The target is the UPF0235 protein HXY34_02390 from a Thorarchaeota archaeon.

Target sequence: MTPKAVEDREKGCVINVVVRPGSKARTLIAEVNDEAIHINLQAQAKDGKANAELVKRLAKTLGVQSSRITILTGHKSRDKTLFISGVASAEALSALRSAVNV

Starting binder sequence: HHHLSKEKKRLLKKIEKMMNTIHIMLDIIDELMEEVEEEEEEAEGEEEKEELRRKKRILKFIRKFLIDMMIYLIHAKIELESQ

Predicted structure:
């Protein structure tokens, strides 16, 4: 059973994230629950760099180039929906769960 | 290949414009969903709550449709850039 946080779509998957900007935590993935992936970012919400940090670090966690990650909604919100091209939901979920507090 | 590159650039710009428009529409849908959720919590009657749930289902359907359009445009952009 696949949680709502990660869903298969045409040639990729969609993930729902909740971003925690200005975090002192060094681990990217704080929690994976049924509704969303909770993510720690060092950049402040007002810096404009938080989205760039999100894409860059998430790409590394998923083992893909940053160009395969697109923010679909929530560019100025902590609640975001992202599309990951070329990665199935099961692969993404596995990688995200393995990266929790690592 | 100058002619093809120029036409490709024009098409990519149009695709980017379409994606920006859909992005704005998605922001509006998310705002409307928040408003409906707040109204649902404040509703006092079952009839009013049921109507708000119907509105939320319609908004969720539209949101899914717009996200699918974005994904289609992302793939069209990738395909065009690979030429």
């Amino acid at each position: 059973m696949t949680p709502k946080a990660v869903e298969d779509r045409e040639k990729g998957c969609v993930i729902n994230v909740v971003v925690r900007p200005g975090s002192k935590a060094r681990t990217l993935i704080a929690e994976v629950n049924d509704e969303a992936i909770h993510i720690n970012l060092q950049a402040q919400a007002k810096d404009g760099k938080a989205n760039a940090e999100l894409v860059k670090r998430l790409a590394k966690t998923l083992g893909v180039q940053s160009s395969r990650i697109t923010i679909l909604t929530g560019h100025k919100s902590r609640d975001k929906t992202l599309f990951i091209s070329g990665v199935a939901s099961a692969e993404a979920l596995s990688a995200l769960r393995s990266a929790v507090n690592v | 290949h100058h002619h093809l590159s120029k036409e490709k650039k024009r098409l990519l710009k149009k695709i980017e414009k379409m994606m920006n428009t859909i992005h704005i529409m998605l922001d509006i849908i998310d705002e409307l969903m928040e408003e409906v959720e707040e109204e649902e919590e404040e509703a006092e009657g079952e009839e009013e709550k049921e109507e708000l749930r119907r509105k939320k289902r319609i908004l969720k359907f539209i949101r899914k449709f717009l996200i699918d359009m974005m994904i289609y445009l992302i793939h069209a952009k990738i395909e065009l850039e690979s030429q």

All structures and binding outcomes here come from computed models, not from measurements.

The first variant combines D27N and D68L. In the starting design, our initial template, D27 on binder helix 1 grazes target G74, while D68 on helix 2 forms a salt bridge with target R9. This variant is probably a weaker binder than the template. Neither new residue keeps a lasting contact, and binder R63 loses its hydrogen bond to target T81. Leucine cannot pair with arginine's charge, a likely cost, though D27N may contribute too.

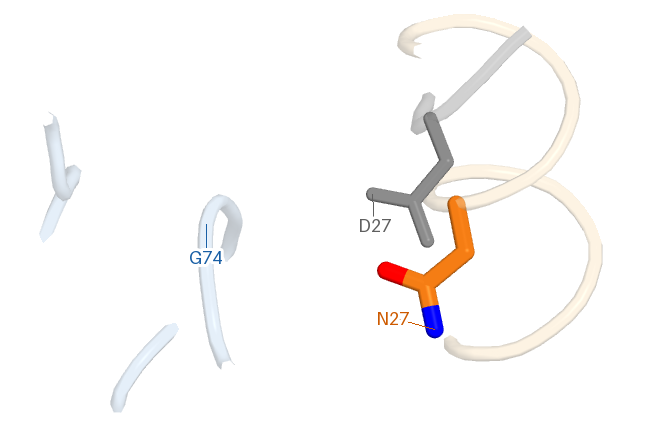
D27N beside target G74, with the old side chain gray, the new one orange and target residues blue. Only one of the repeated predictions is pictured each time, with dashes for its possible hydrogen bonds; the description keeps to bonds found in a majority of the models.

Next come D68S and H75Y. Binder D68 pairs with target R9, and binder H75 hydrogen-bonds to the backbone of target E10 while resting against K11 and F83. The pair seems to disfavor complex formation in the model. S68 only brushes R9, and Y75 keeps the packing but moves its hydrogen bond to the backbone of K11. Both variants so far give up the salt bridge, which suggests that it matters, although neither tests it alone.

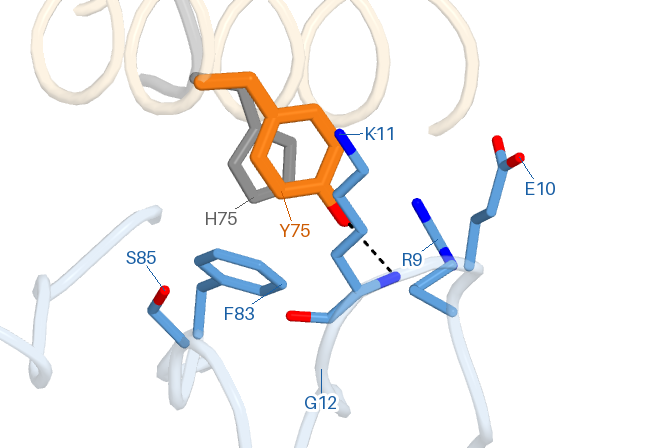
H75Y among target R9, E10, K11, G12, F83 and S85.

M25K changes a helix 1 residue that has no regular contact with the target. The binder is predicted to stick about as tightly as before, so the template stays. K25 also remains clear of the target, which probably explains the tolerance. Binder D30 gains a hydrogen bond to target T73 and binder I67 settles against target L72, without evident benefit.

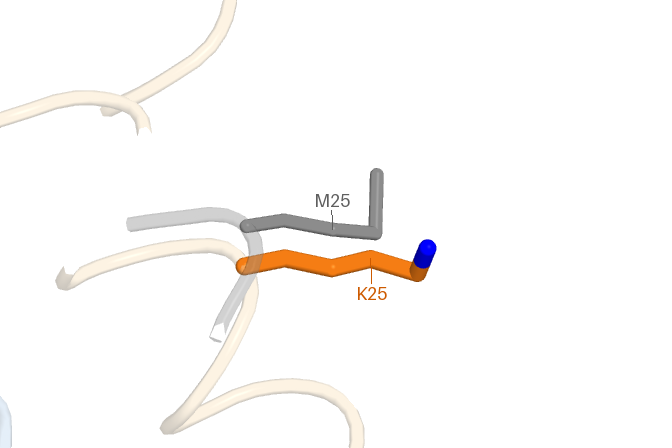
M25K, with no target residue near enough to draw.

I67F alters a helix 2 residue that lightly touches target R9, L72 and T81. Its predicted effect on binding is strongly unfavorable. No reliable bound arrangement emerges, so there are no new contacts to read. A rigid aromatic ring may be too bulky where the helix lies across the target's strands.

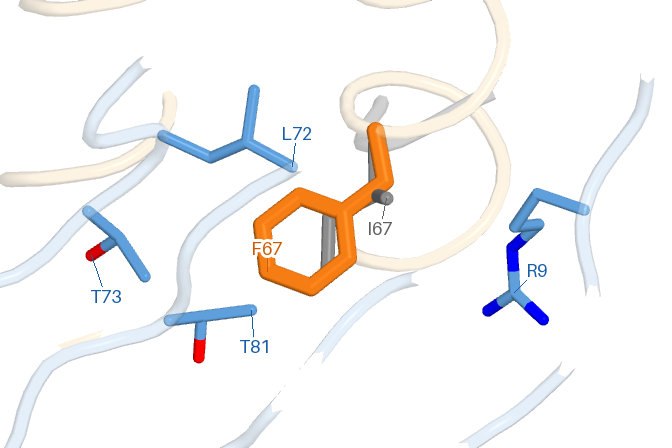
I67F with target R9, L72, T73 and T81.

I74M, H75D and I78E arrive together on helix 2. Binder I74 lies against target T70 and F83, binder H75 engages target E10, K11 and F83, and binder I78 just reaches target S85. The trio makes the predicted interaction much weaker, and the binder cannot be placed with confidence. Reshaping a hydrophobic contact and adding acids near target E10 could both hurt, but the effects cannot be separated.

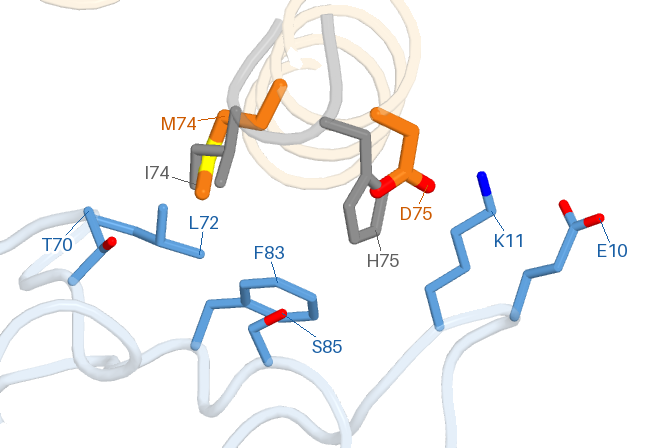
H75D and I74M with target E10, K11, T70, L72, F83 and S85.

The next variant carries H23V, I67M and I71Y. Binder H23, on helix 1, hydrogen-bonds to the backbone of target L72 and to target H75, which it also leans on. Binder I67 skims target R9, L72 and T81, and I71, on helix 2, sits against target R9 and F83. This is probably a far weaker binder than the template, and its placement is uncertain. Crowding by tyrosine is one possibility, but any of the mutations could be responsible.

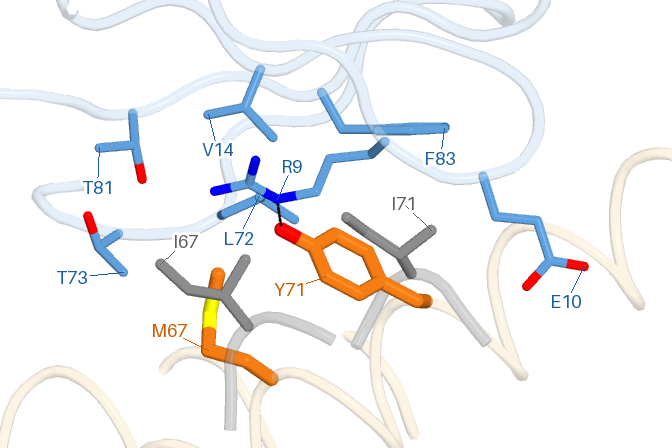
I71Y and I67M with target R9, E10, V14, L72, T73, T81 and F83.

I71K alone replaces the isoleucine lying against target R9 and F83. It seems to strongly disfavor complex formation, with no dependable model of the complex. Lysine would put a positive charge beside an arginine and remove a nonpolar partner from the phenylalanine ring, either of which could explain the loss.

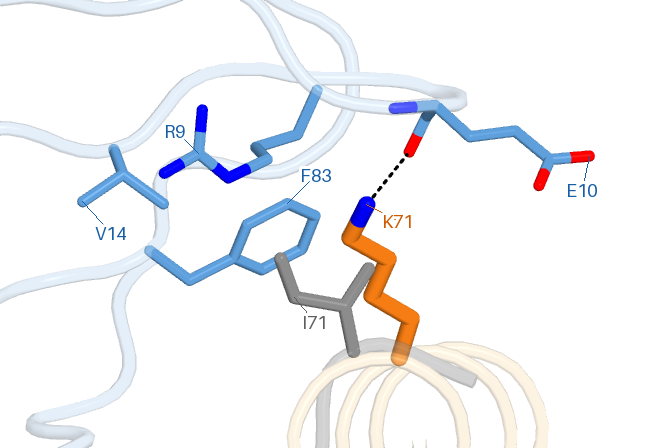
I71K with target R9, E10, V14 and F83.

H75N changes the binder histidine that bonds to the backbone of target E10 and touches K11 and F83. It is predicted to make the binder stick more tightly, and it becomes the template. N75 keeps the hydrogen bond and the K11 contact while letting go of F83. A compact, neutral amide may serve this loop backbone more comfortably than a ring does. Notice that a design can improve while losing a contact.

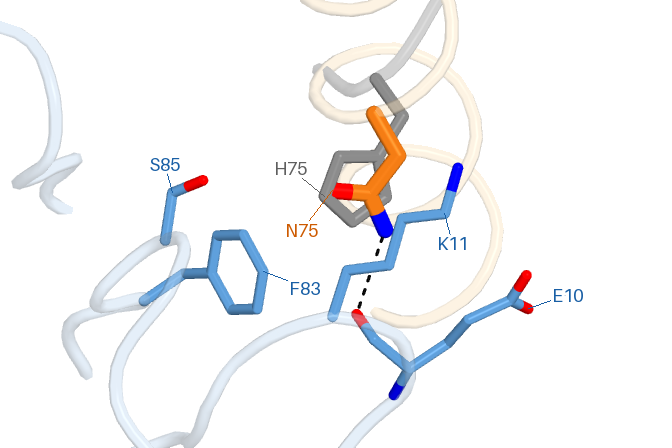
H75N with target E10, K11, F83 and S85.

I74N alters the binder residue resting on target T70 and F83. Its computed effect on binding is strongly unfavorable, and the binder finds no convincing position. Asparagine is close to isoleucine in size but polar, and this largely nonpolar patch probably cannot repay it for the water it must shed.

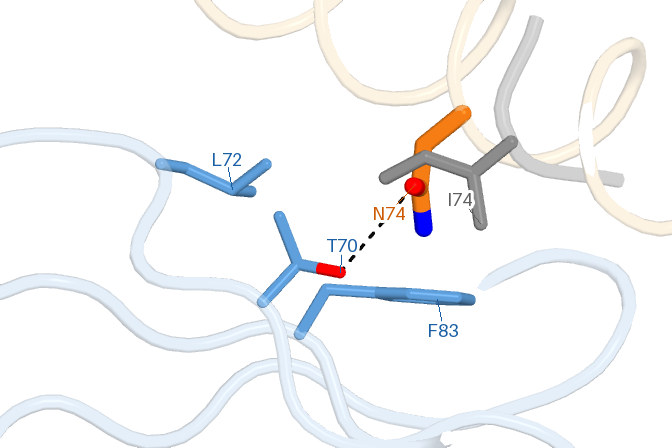
I74N with target T70, L72 and F83.

H23L, D27E and D30H run along one face of helix 1. In the current template, binder H23 leans on target H75, D27 makes no lasting contact, and D30 grazes target T73 and G74. The set makes the predicted interaction stronger, and all three are carried forward. L23 now lies against target L72, E27 just reaches target G74, H75 and K76, and H30 rests on target G74 and S77. Binder I67 shifts from target T73 to L72, which binder I71 leaves. A nonpolar partner for L72 and longer reach toward the loop plausibly help, though no single mutation can take the credit.

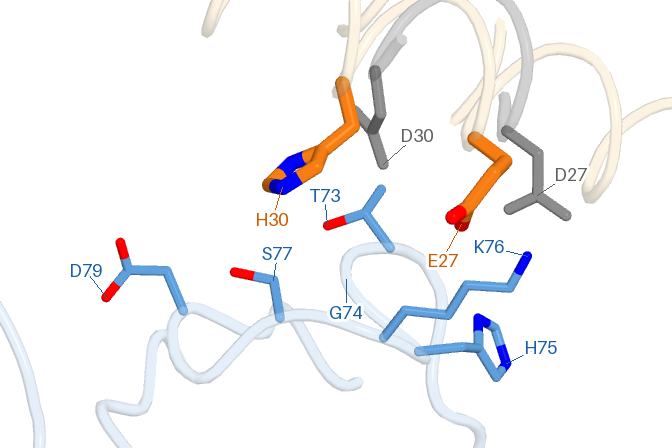
D30H and D27E with target T73, G74, H75, K76, S77 and D79.

E27S, I67A and I71V each shorten a binder side chain. E27 brushes the target's G74 to K76 loop, I67 touches target L72, and I71 touches target R9 and F83. The variant is probably a weaker binder than the template. S27 falls short of the loop, A67 still meets L72, and V71 trades R9 for L72 while keeping F83. On helix 1, L23, L26 and H30 lose contacts with target L72, T73 and S77, respectively. Binder R63 gains target T73 and binder E79 pairs with target K11, but binder K64 nears the like charge of R9. The smaller side chains appear to let the binder resettle at the expense of helix 1.

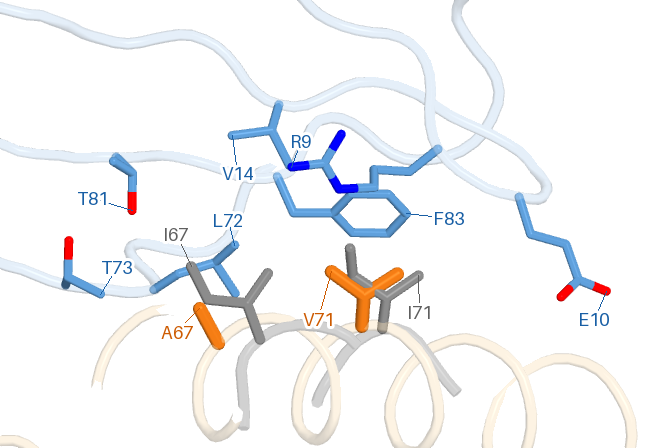
I71V and I67A with target R9, E10, V14, L72, T73, T81 and F83.

L11Q on helix 1 and K60Y on helix 2 change binder residues that make no sustained contact with the target. In the model, the pair seems to favor complex formation, and both join the template. Neither Q11 nor Y60 engages the target, so their contacts do not explain the gain. An indirect effect on the binder's helices is possible.

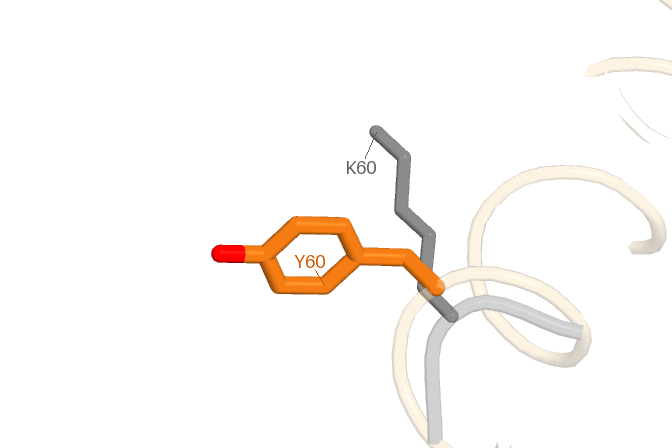
K60Y, with no target residue near enough to draw.

I74V trims a methyl group from the binder side chain against target T70 and F83. The binder is predicted to stick far less tightly. V74 still touches both residues, but binder I67 loses its hold on target L72. Together with I74N, this suggests that the position needs both nonpolar character and enough bulk to seat the helix properly.

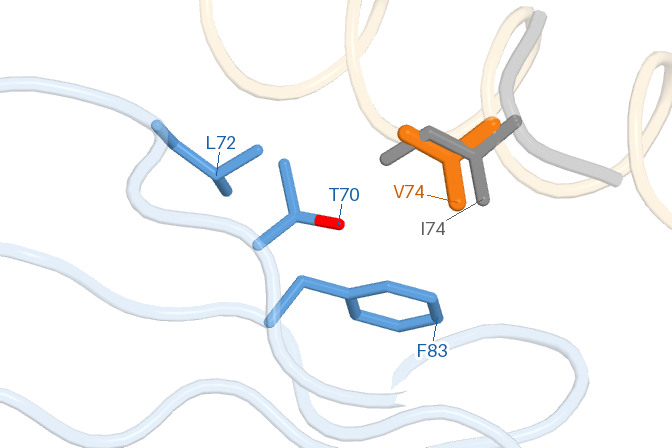
I74V with target T70, L72 and F83.

N20D, H30D and F65K follow. Binder N20 and F65 have no regular target partners, while H30 now both touches and hydrogen-bonds to target S77. The predicted effect on binding is unfavorable. D20 and K65 stay clear of the target, and D30 only skims target T73 and G74. Binder E27 loses the hydrogen bonds it makes in this template to target G74 and H75, while binder R63 and I67 gain contacts with T73. H30 may help hold helix 1 against the loop, although the other mutations could act indirectly.

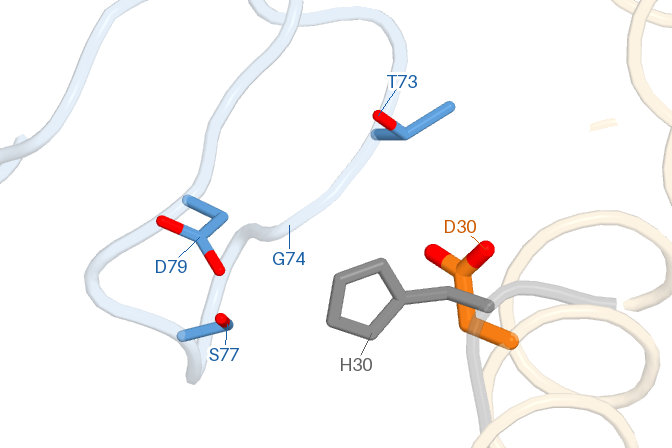
H30D with target T73, G74, S77 and D79.

The next combination is E27K, E34D and I71N. Binder E27 hydrogen-bonds to the backbone of target G74 and H75 and to the H75 side chain, E34 grazes target S77, and I71 lies against target R9 and F83. These mutations make the predicted interaction much weaker, leaving no trustworthy bound structure. Lysine cannot accept hydrogen bonds as glutamate does, and asparagine removes a nonpolar contact, so either might account for it.

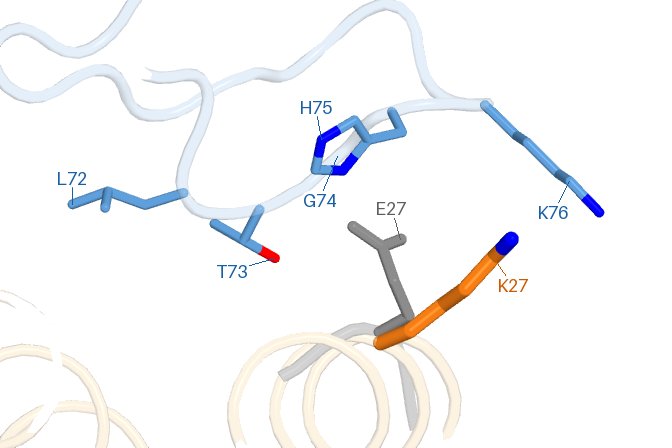
E27K, overlaid on the template's pose, with target L72, T73, G74, H75 and K76.

I67L and I71V alter the binder isoleucines touching target L72 and the R9 and F83 pair, respectively. The variant is probably a far weaker binder than the template. L67 and V71 keep those partners, and V71 adds target E10, so the contacts alone do not explain the drop. Exact shape may matter here, since even chemically conservative swaps change how a helix fits against a sheet.

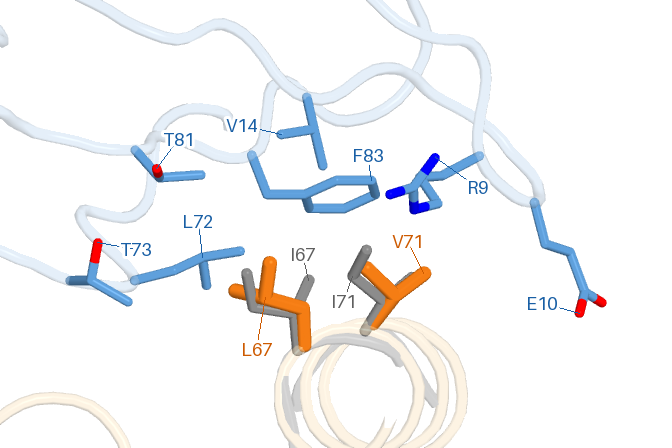
I71V and I67L with target R9, E10, V14, L72, T73, T81 and F83.

L23Y, H30R and I71W enlarge binder residues that touch target L72, S77, and R9 with F83, respectively. They seem to strongly disfavor complex formation, and the model cannot settle on a bound position. Overcrowding is a reasonable guess, though it cannot be pinned on one site.

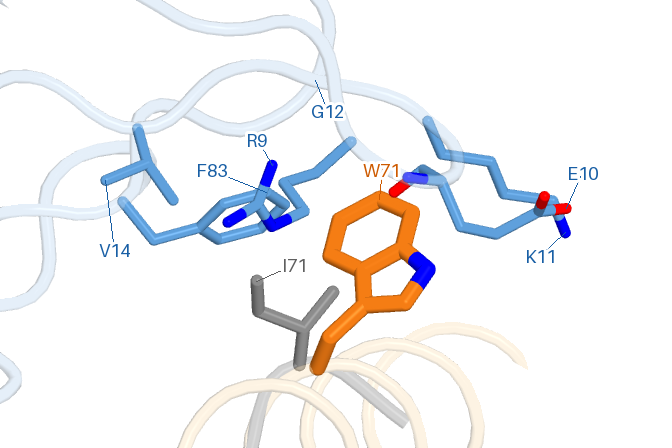
I71W, overlaid on the template's pose, with target R9, E10, K11, G12, V14 and F83.

E34Q is paired with I67F. Binder E34 lightly contacts target S77, and I67 rests on target L72. The pair is predicted to make the binder stick much less tightly. Q34 still grazes S77, while F67 spreads across target L72, T73 and T81, and binder D68 loses its salt bridge to R9. Since I67F also fared badly alone, the ring is the likelier cause, perhaps displacing the helix despite touching more of the target.

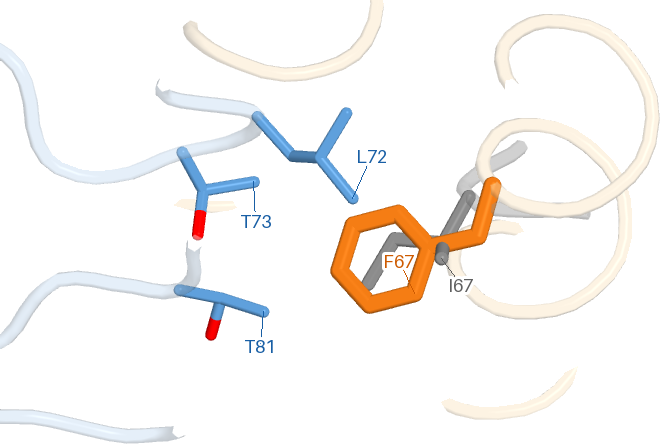
I67F with target L72, T73 and T81.

The best design overall carries L11Q, H23L, D27E, D30H, K60Y and H75N. It is predicted to bind far better than the start, with a confidently modelled interface.

Final binder sequence: HHHLSKEKKRQLKKIEKMMNTILIMLEIIHELMEEVEEEEEEAEGEEEKEELRRKKRILYFIRKFLIDMMIYLINAKIELESQ

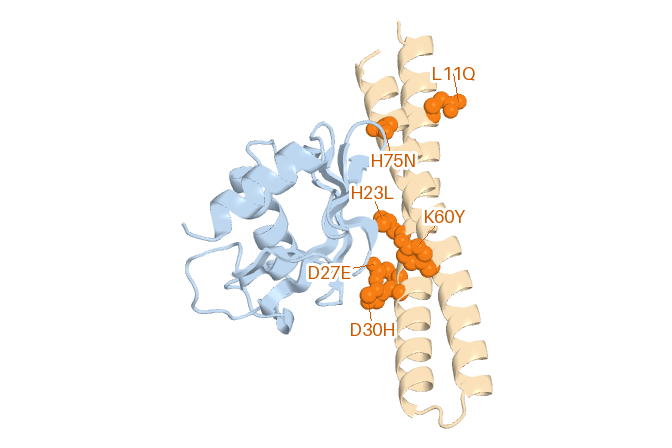
The final complex, with the target pale blue, the binder pale orange and side chains that differ from the start as orange spheres.

The predictions favor a closely fitted nonpolar center on binder helix 2: I67 and M70 against target L72, I71 against R9 and F83, and I74 against T70 and F83. Every variant that replaces one of these isoleucines is predicted to bind less well, though many carry other mutations. Around this center, the models favor an acid at binder position 68 to pair with target R9 and a small, neutral amide at 75 for the backbone of target E10. Binder R63 adds a hydrogen bond to target T81.

On helix 1, the favored combination is leucine at 23 for target L72, glutamate at 27 to accept hydrogen bonds from target G74 and H75, and histidine at 30 for target S77. Binder Q11 and Y60 are favored as a pair, for reasons that remain unclear. The predictions argue against an aromatic ring at 67, a positive charge at 71, a polar or shorter side chain at 74, and giving up the salt bridge to target R9.